# Shaping a minibinder against a VOC family protein

The target was a VOC family protein from Nocardiaceae.

Target sequence: MPSFPGLAHVAITVSDLERSVEWYSQLFDSRPVLDEDEESGGFHHSVFALADGMLFGLHTHHGSTAEAPFDERRTGLDHIAFGCSQEELIQWRERLTELKIEHSGIKHAHYGSGISFRDQDNVALEFFAPPA

Starting binder: GFFSPDATLEELKQAGIDIVAQLLELRRSPDANSPKVQAEIRRLKRMQREVADLMAEKSPSMAAYLLRQ

Computed backbone of the complex, before any changes:
Amino acid sequence: MPSFPGLAHVAITVSDLERSVEWYSQLFDSRPVLDEDEESGGFHHSVFALADGMLFGLHTHHGSTAEAPFDERRTGLDHIAFGCSQEELIQWRERLTELKIEHSGIKHAHYGSGISFRDQDNVALEFFAPPA
Amino acid sequence: GFFSPDATLEELKQAGIDIVAQLLELRRSPDANSPKVQAEIRRLKRMQREVADLMAEKSPSMAAYLLRQ
């Protein structure tokens, strides 16, 4: 039996696609590689290509709007973490500050260090670095 | 096809970015609904599909999300 595979993509539903595309383009320092209607699923999406073949999608669903901002206390997704080194975590803190994105600062624990922040729909995001 | 089957993932990523930028520009133009601009939008959408298909061939992990899902 092969090892259980890692994640290949993540998609989130956003309330304002154009605004979210700009926000994530600044964060990722990249533009979407695909932007189209997915007729079979009833949504439109803009897709970013991240490191190592990871795809990150922003979705809006036809005929509806998001009812409420993200809330990690609602059953479902709690947060998304992007992995980096301890040295890179310092660089990401500075970048979030440059982008005017409010954040927690670097928090240290025995299992590693992280910076928490939110997108425009309150989705919980994190840069995480394991111990050096 | 619009693209070499030998294009690298990096080249395909850049092509996708360029195509999406052009689609956005045409959709925002004052004459977006004209037959000429709509024909160009359709051509760019075909190019975008080819890029997605080629990326999926070169990276099986991307395939499920980029192919007709």
């Amino acid at each position: 039996m092969p090892s259980f595979p890692g994640l290949a993509h993540v998609a989130i539903t956003v309330s304002d696609l154009e605004r979210s595309v700009e926000w994530y383009s600044q964060l990722f320092d990249s533009r979407p590689v695909l932007d189209e209607d997915e007729e079979s699923g009833g949504f439109h999406h803009s897709v970013f290509a991240l490191a190592d073949g990871m795809l990150f999608g922003l979705h809006t669903h036809h005929g509806s709007t998001a009812e409420a901002p993200f809330d990690e206390r609602r059953t479902g997704l709690d947060h998304i973490a992007f992995g980096c080194s301890q040295e890179e975590l310092i660089q990401w803190r500075e970048r979030l500050t440059e982008l005017k994105i409010e954040h927690s600062g670097i928090k240290h624990a025995h299992y590693g260090s992280g910076i928490s922040f939110r997108d425009q729909d309150n989705v919980a995001l994190e840069f995480f670095a394991p111990p050096a | 096809g619009f693209f070499s089957p030998d294009a690298t993932l990096e080249e395909l990523k850049q092509a996708g970015i360029d195509i999406v930028a052009q689609l956005l520009e045409l959709r925002r133009s004052p004459d977006a609904n004209s037959p000429k601009v709509q024909a160009e939008i359709r051509r760019l959408k075909r190019m975008q599909r080819e890029v997605a298909d080629l990326m999926a061939e070169k990276s099986p992990s991307m395939a499920a999300y980029l192919l007709r899902q």

All structures and binding effects here were predicted by computation, and none was measured.

## Helix 1, helix 2 and the tyrosine site

We began with I17E, which, per the model, probably enhanced recognition of the target. On the binder's first helix, I17 had rested against target R31 and V33; glutamate kept only the R31 contact. An acid may suit that positive neighbour better, although no salt bridge appeared. This design became the parent.

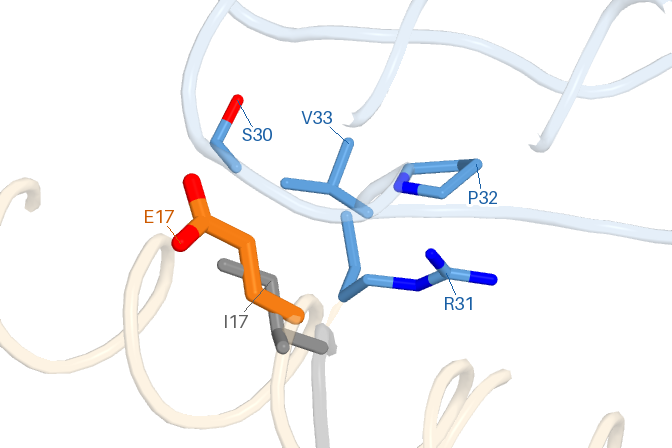
I17E beside target R31 and V33, with the old side chain gray, the new one orange and target residues blue. The close-ups each come from a single predicted structure, whose polar contacts are dashed; some don't hold up in repeat predictions, and the text doesn't count them.

Next came R27A+A52H: likely a far poorer binder than the parent. R27, on helix 1, had formed a salt bridge with target D35, while A52, on helix 2, had just grazed target L34. The mutant could not be placed reliably, so a lost charge pair and crowding by histidine were only possible explanations.

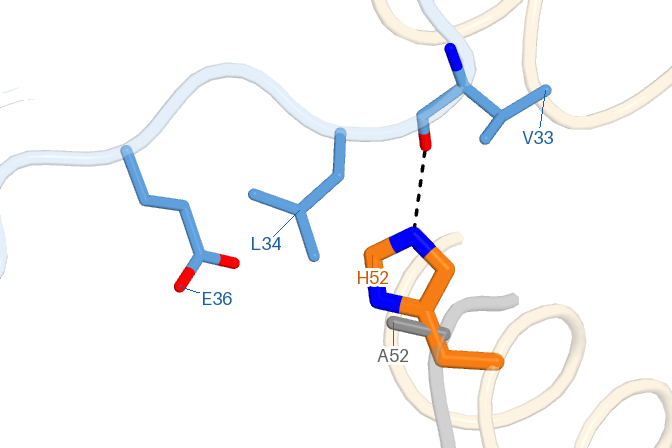
A52H near target V33, L34 and E36.

Introduced into the same parent, R28M+Y65I was a large predicted setback. On helix 3, Y65 had nestled among target H9, H45, V47, L55, G57 and H59, hydrogen bonding to H59. The smaller isoleucine reached only H9, V47 and L55. On helix 1, methionine gave up R28's salt bridges to target E18 and E22, so either mutation could have been responsible.

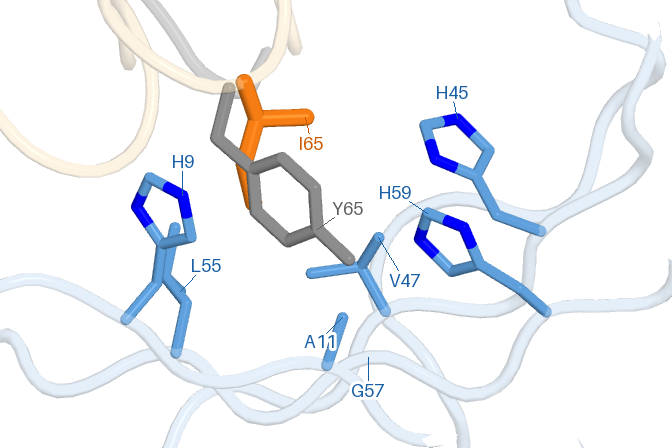
Y65I among target H9, H45, V47, L55 and H59.

For E17F+V20I, the computed verdict was a heavy loss. Along helix 1, E17 had touched target R31, and V20 had lain across target P32 through D35. Bulkier hydrophobic groups may not have fitted, but with no trustworthy complex there were no new contacts to inspect.

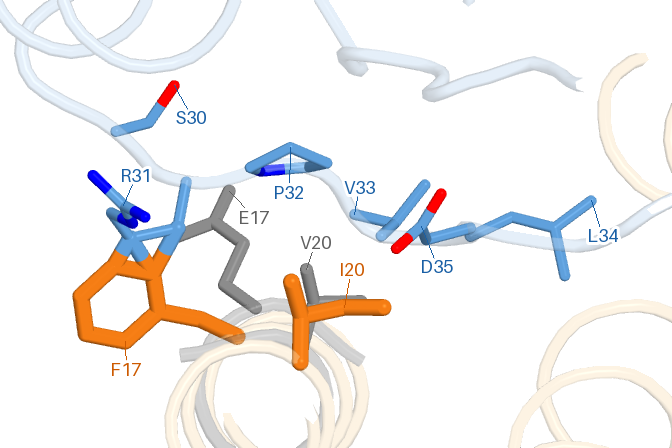
E17F+V20I along target S30 through D35.

The model suggested that R49H+Y65F probably impaired recognition severely. Phenylalanine kept the ring but, lacking the hydroxyl, lost the hydrogen bond to target H59, along with packing against H45 and H59. On helix 2, histidine reduced a salt bridge with target E36 to a hydrogen bond, and binder R68 lost its bridge to E36 too. Both sites plausibly contributed.

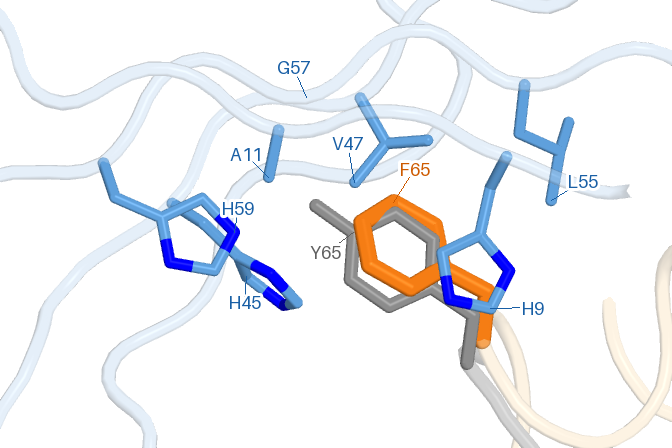
Y65F among target H9, H45, L55 and H59.

## Helix 3, the tail and helix 1

Then we had M62R: likely a poorer binder than the parent, which still carried only I17E. On helix 3, methionine had lain against target G53 and L55, whereas arginine found no lasting partner. The binder shifted, and its Y65 left target H9, H45 and V47. A charge seemed ill suited to this nonpolar patch.

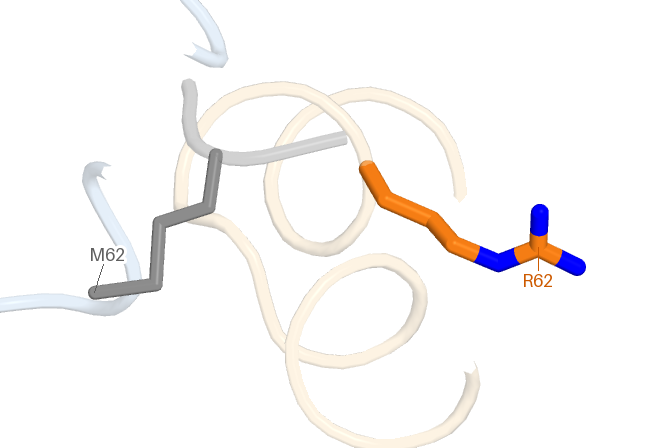
M62R, with the old binder laid onto the new pose.

At the same position, M62I was a major setback for predicted binding. Isoleucine only brushed target L55, while binder Y65 lost its packing against target H59. Being hydrophobic was apparently not enough: the site may need methionine's flexible, unbranched reach as well.

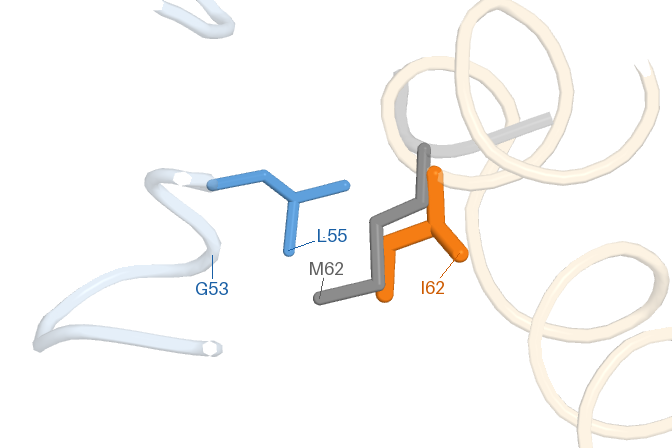
M62I beside target G53 and L55.

The next step was E17N+R68L, and the verdict a predicted loss. Asparagine stayed against target R31 and added hydrogen bonds to S30 and the backbone of R31 and P32. In the binder's tail, leucine traded a salt bridge with target E36 for packing against E38. The new hydrogen bonds perhaps could not repay the removal of one or both charges.

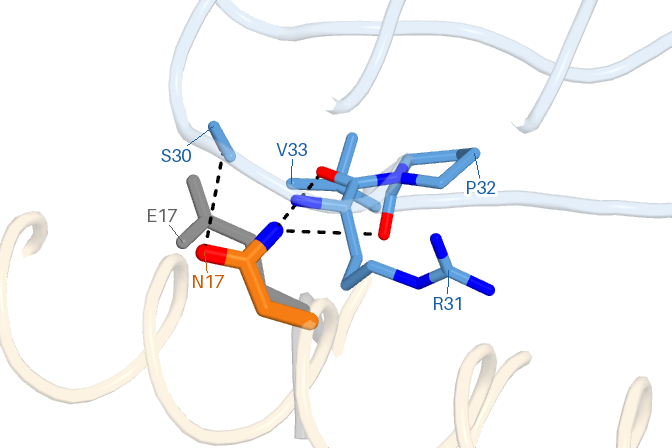
E17N beside target S30, R31 and P32.

According to the model, K13Q+R68K probably improved recognition. On helix 1, glutamine stayed against target A49 but lost lysine's hydrogen bond to that residue's backbone. K68 gave up the bridge to target E36 and merely skimmed E38. These contacts did not explain the gain. Both mutations joined I17E in the parent.

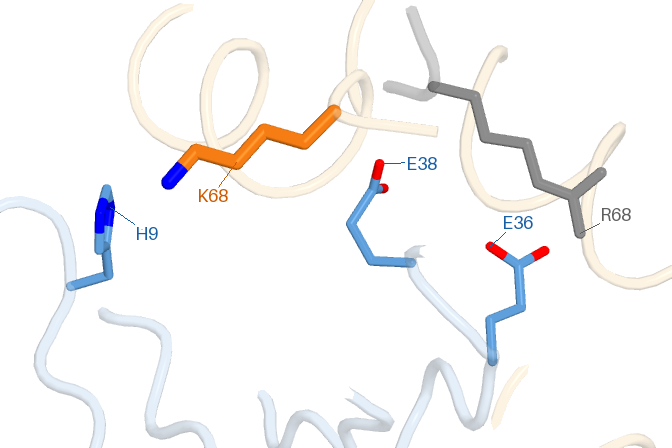
R68K near target H9, E36 and E38.

With E17S+R27E, the design was likely a much poorer binder than this new parent. Serine hydrogen bonded to the backbone of target R31 and P32. Reversing the charge at binder position 27, however, removed the salt bridge to target D35 and presumably set acid against acid. Farther away, binder M62 and L66 lost contact with target G53 and L55, respectively.

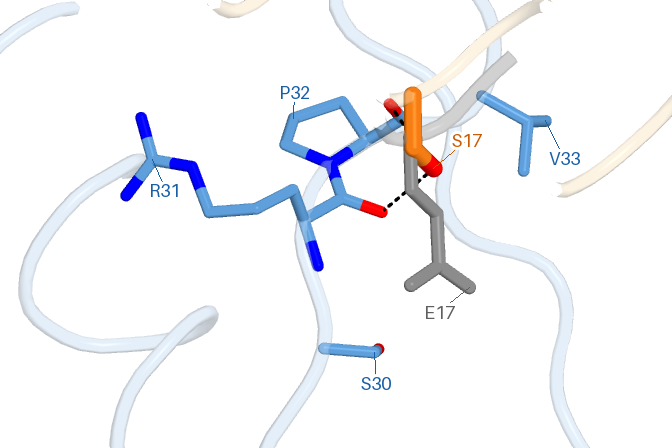
E17S beside target R31 and P32.

## The target's acidic stretch and its neighbours

At the binder's last residue, Q69S was a neutral change for predicted binding. Glutamine had leaned on target E38 and hydrogen bonded to it through its own backbone; serine made hydrogen bonds to target E38 and S40. It looked like an even exchange of polar contacts, and the parent stayed as it was.

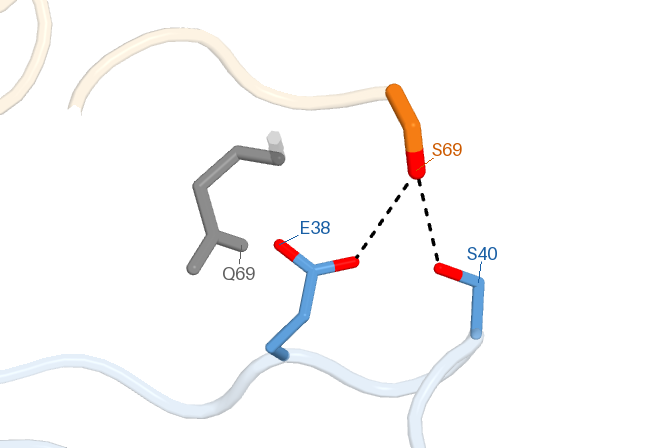
Q69S near target E38 and S40, with the old binder laid onto the new pose.

On R49F+L66W, the model's verdict was a steep loss. Phenylalanine could not replace R49's salt bridge to target E36, and tryptophan may have been too large for the spot where L66, on helix 3, had met target L55. No dependable binding arrangement emerged to check either idea.

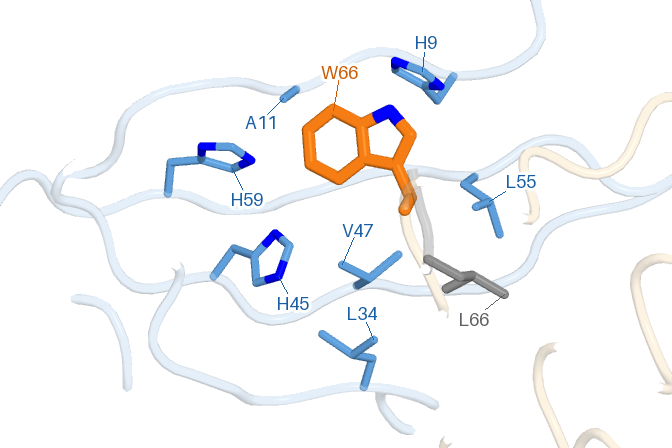
L66W near target L34, V47 and L55.

Q48N+Q69S, by the model's account, probably enhanced recognition. On helix 2, the shorter asparagine kept glutamine's packing against target L34 and its hydrogen bond to the D35 backbone, and added one to the V33 backbone. S69 again bonded to target E38 and S40, while binder Q13 and A52 settled against target V33 and L34. Since Q69S alone had been neutral, Q48N was the likely source of the gain, perhaps by drawing the strand closer. Both were carried forward.

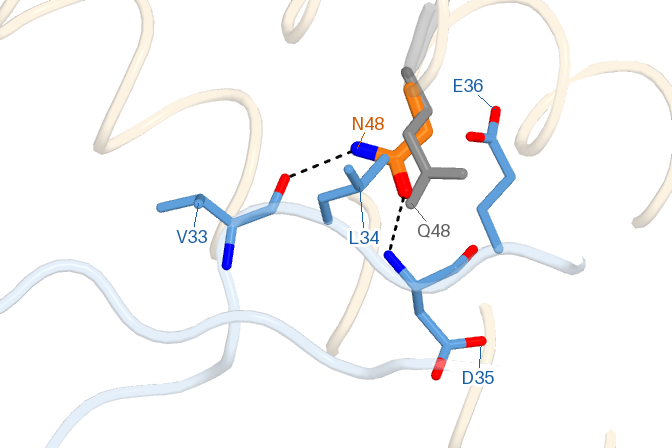
Q48N along target V33, L34 and D35.

L24E+R49L followed: likely a far weaker binder than the updated parent. On helix 1, glutamate turned a packing contact with target R31 into a salt bridge, while L49 touched target E36 without pairing with its charge. Binder M62 and L66 also came away from target G53 and L55. One salt bridge apparently could not stand in for everything lost.

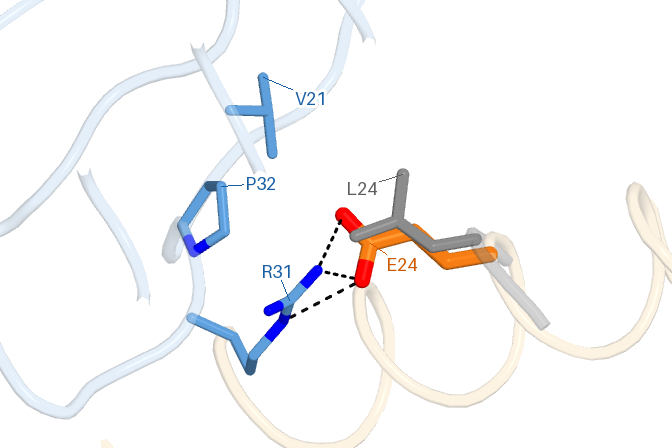
L24E near target V21, R31 and P32.

Introducing R27K+A52K was a large setback for modelled binding. K27 preserved the bridge to target D35. K52 kept alanine's contact with target L34 and paired with E36, but binder R49 lost its own bridge to E36, and binder M55 and Y65 lost target V33 and H45. The long lysine may have displaced its neighbours, though its effect was not isolated.

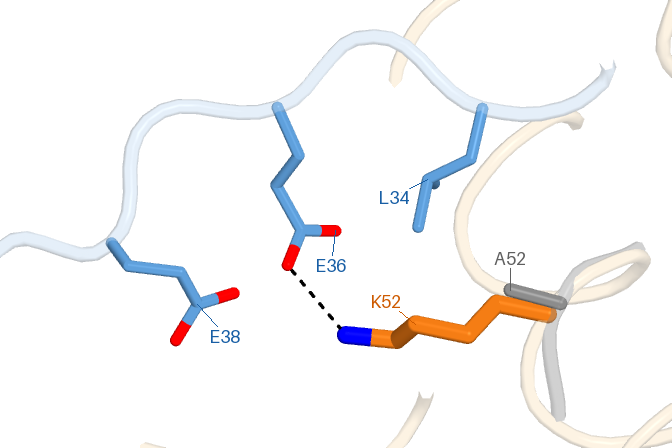
A52K beside target L34, E36 and E38.

For E17D+S69T, the predicted verdict was a large loss. Aspartate kept both the charge and the contact with target R31, whereas threonine lost serine's hydrogen bonds to target E38 and S40. Its extra methyl group may have hindered the tail, although the shorter acid could also have mattered.

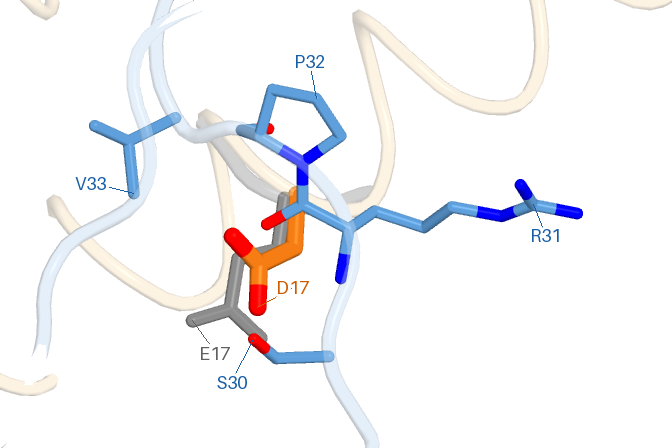
E17D beside target S30, R31 and P32.

## The interface as a whole

The best design carried K13Q+I17E+Q48N+R68K+Q69S. It was predicted to bind far better than the start, with a confidently modelled interface.

Final binder: GFFSPDATLEELQQAGEDIVAQLLELRRSPDANSPKVQAEIRRLKRMNREVADLMAEKSPSMAAYLLKS

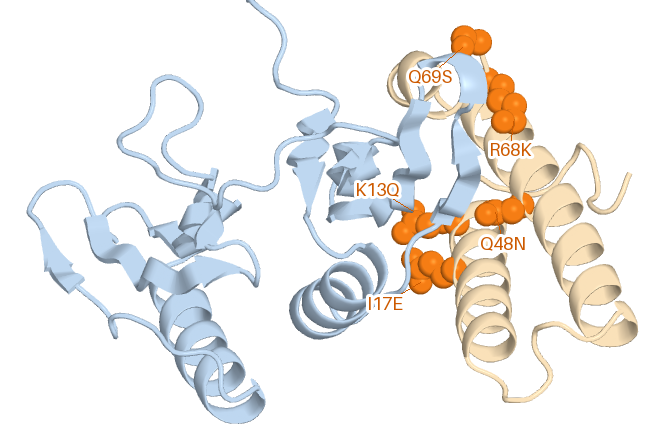
The final complex, with the target pale blue, the binder pale orange and side chains that differ from the start as orange spheres.

So what did this target want? Along its V33 to E36 strand, the predictions favored a short amide at binder position 48 to bond with the backbone, arginines at 27 and 49 to pair with target D35 and E36, and compact V20 and A52 against target L34. Beside target R31, they favored glutamate at 17 and retained leucine at 24.

On helix 3, they favored tyrosine at 65, with its ring among the target's histidines and its hydroxyl available to H59, and methionine at 62 and leucine at 66 against target L55. In the final tail, K68 paired with target E36, and S69 bonded to target E38 and S40.

The predictions argued against arginine or isoleucine at binder position 62. More tentatively, because those mutations came in pairs, they argued against trimming Y65, removing the positive charges at 27 and 49, or enlarging positions 20, 52 and 66. An added hydrogen bond or salt bridge was no guarantee of better predicted binding when established contacts were lost in the same step.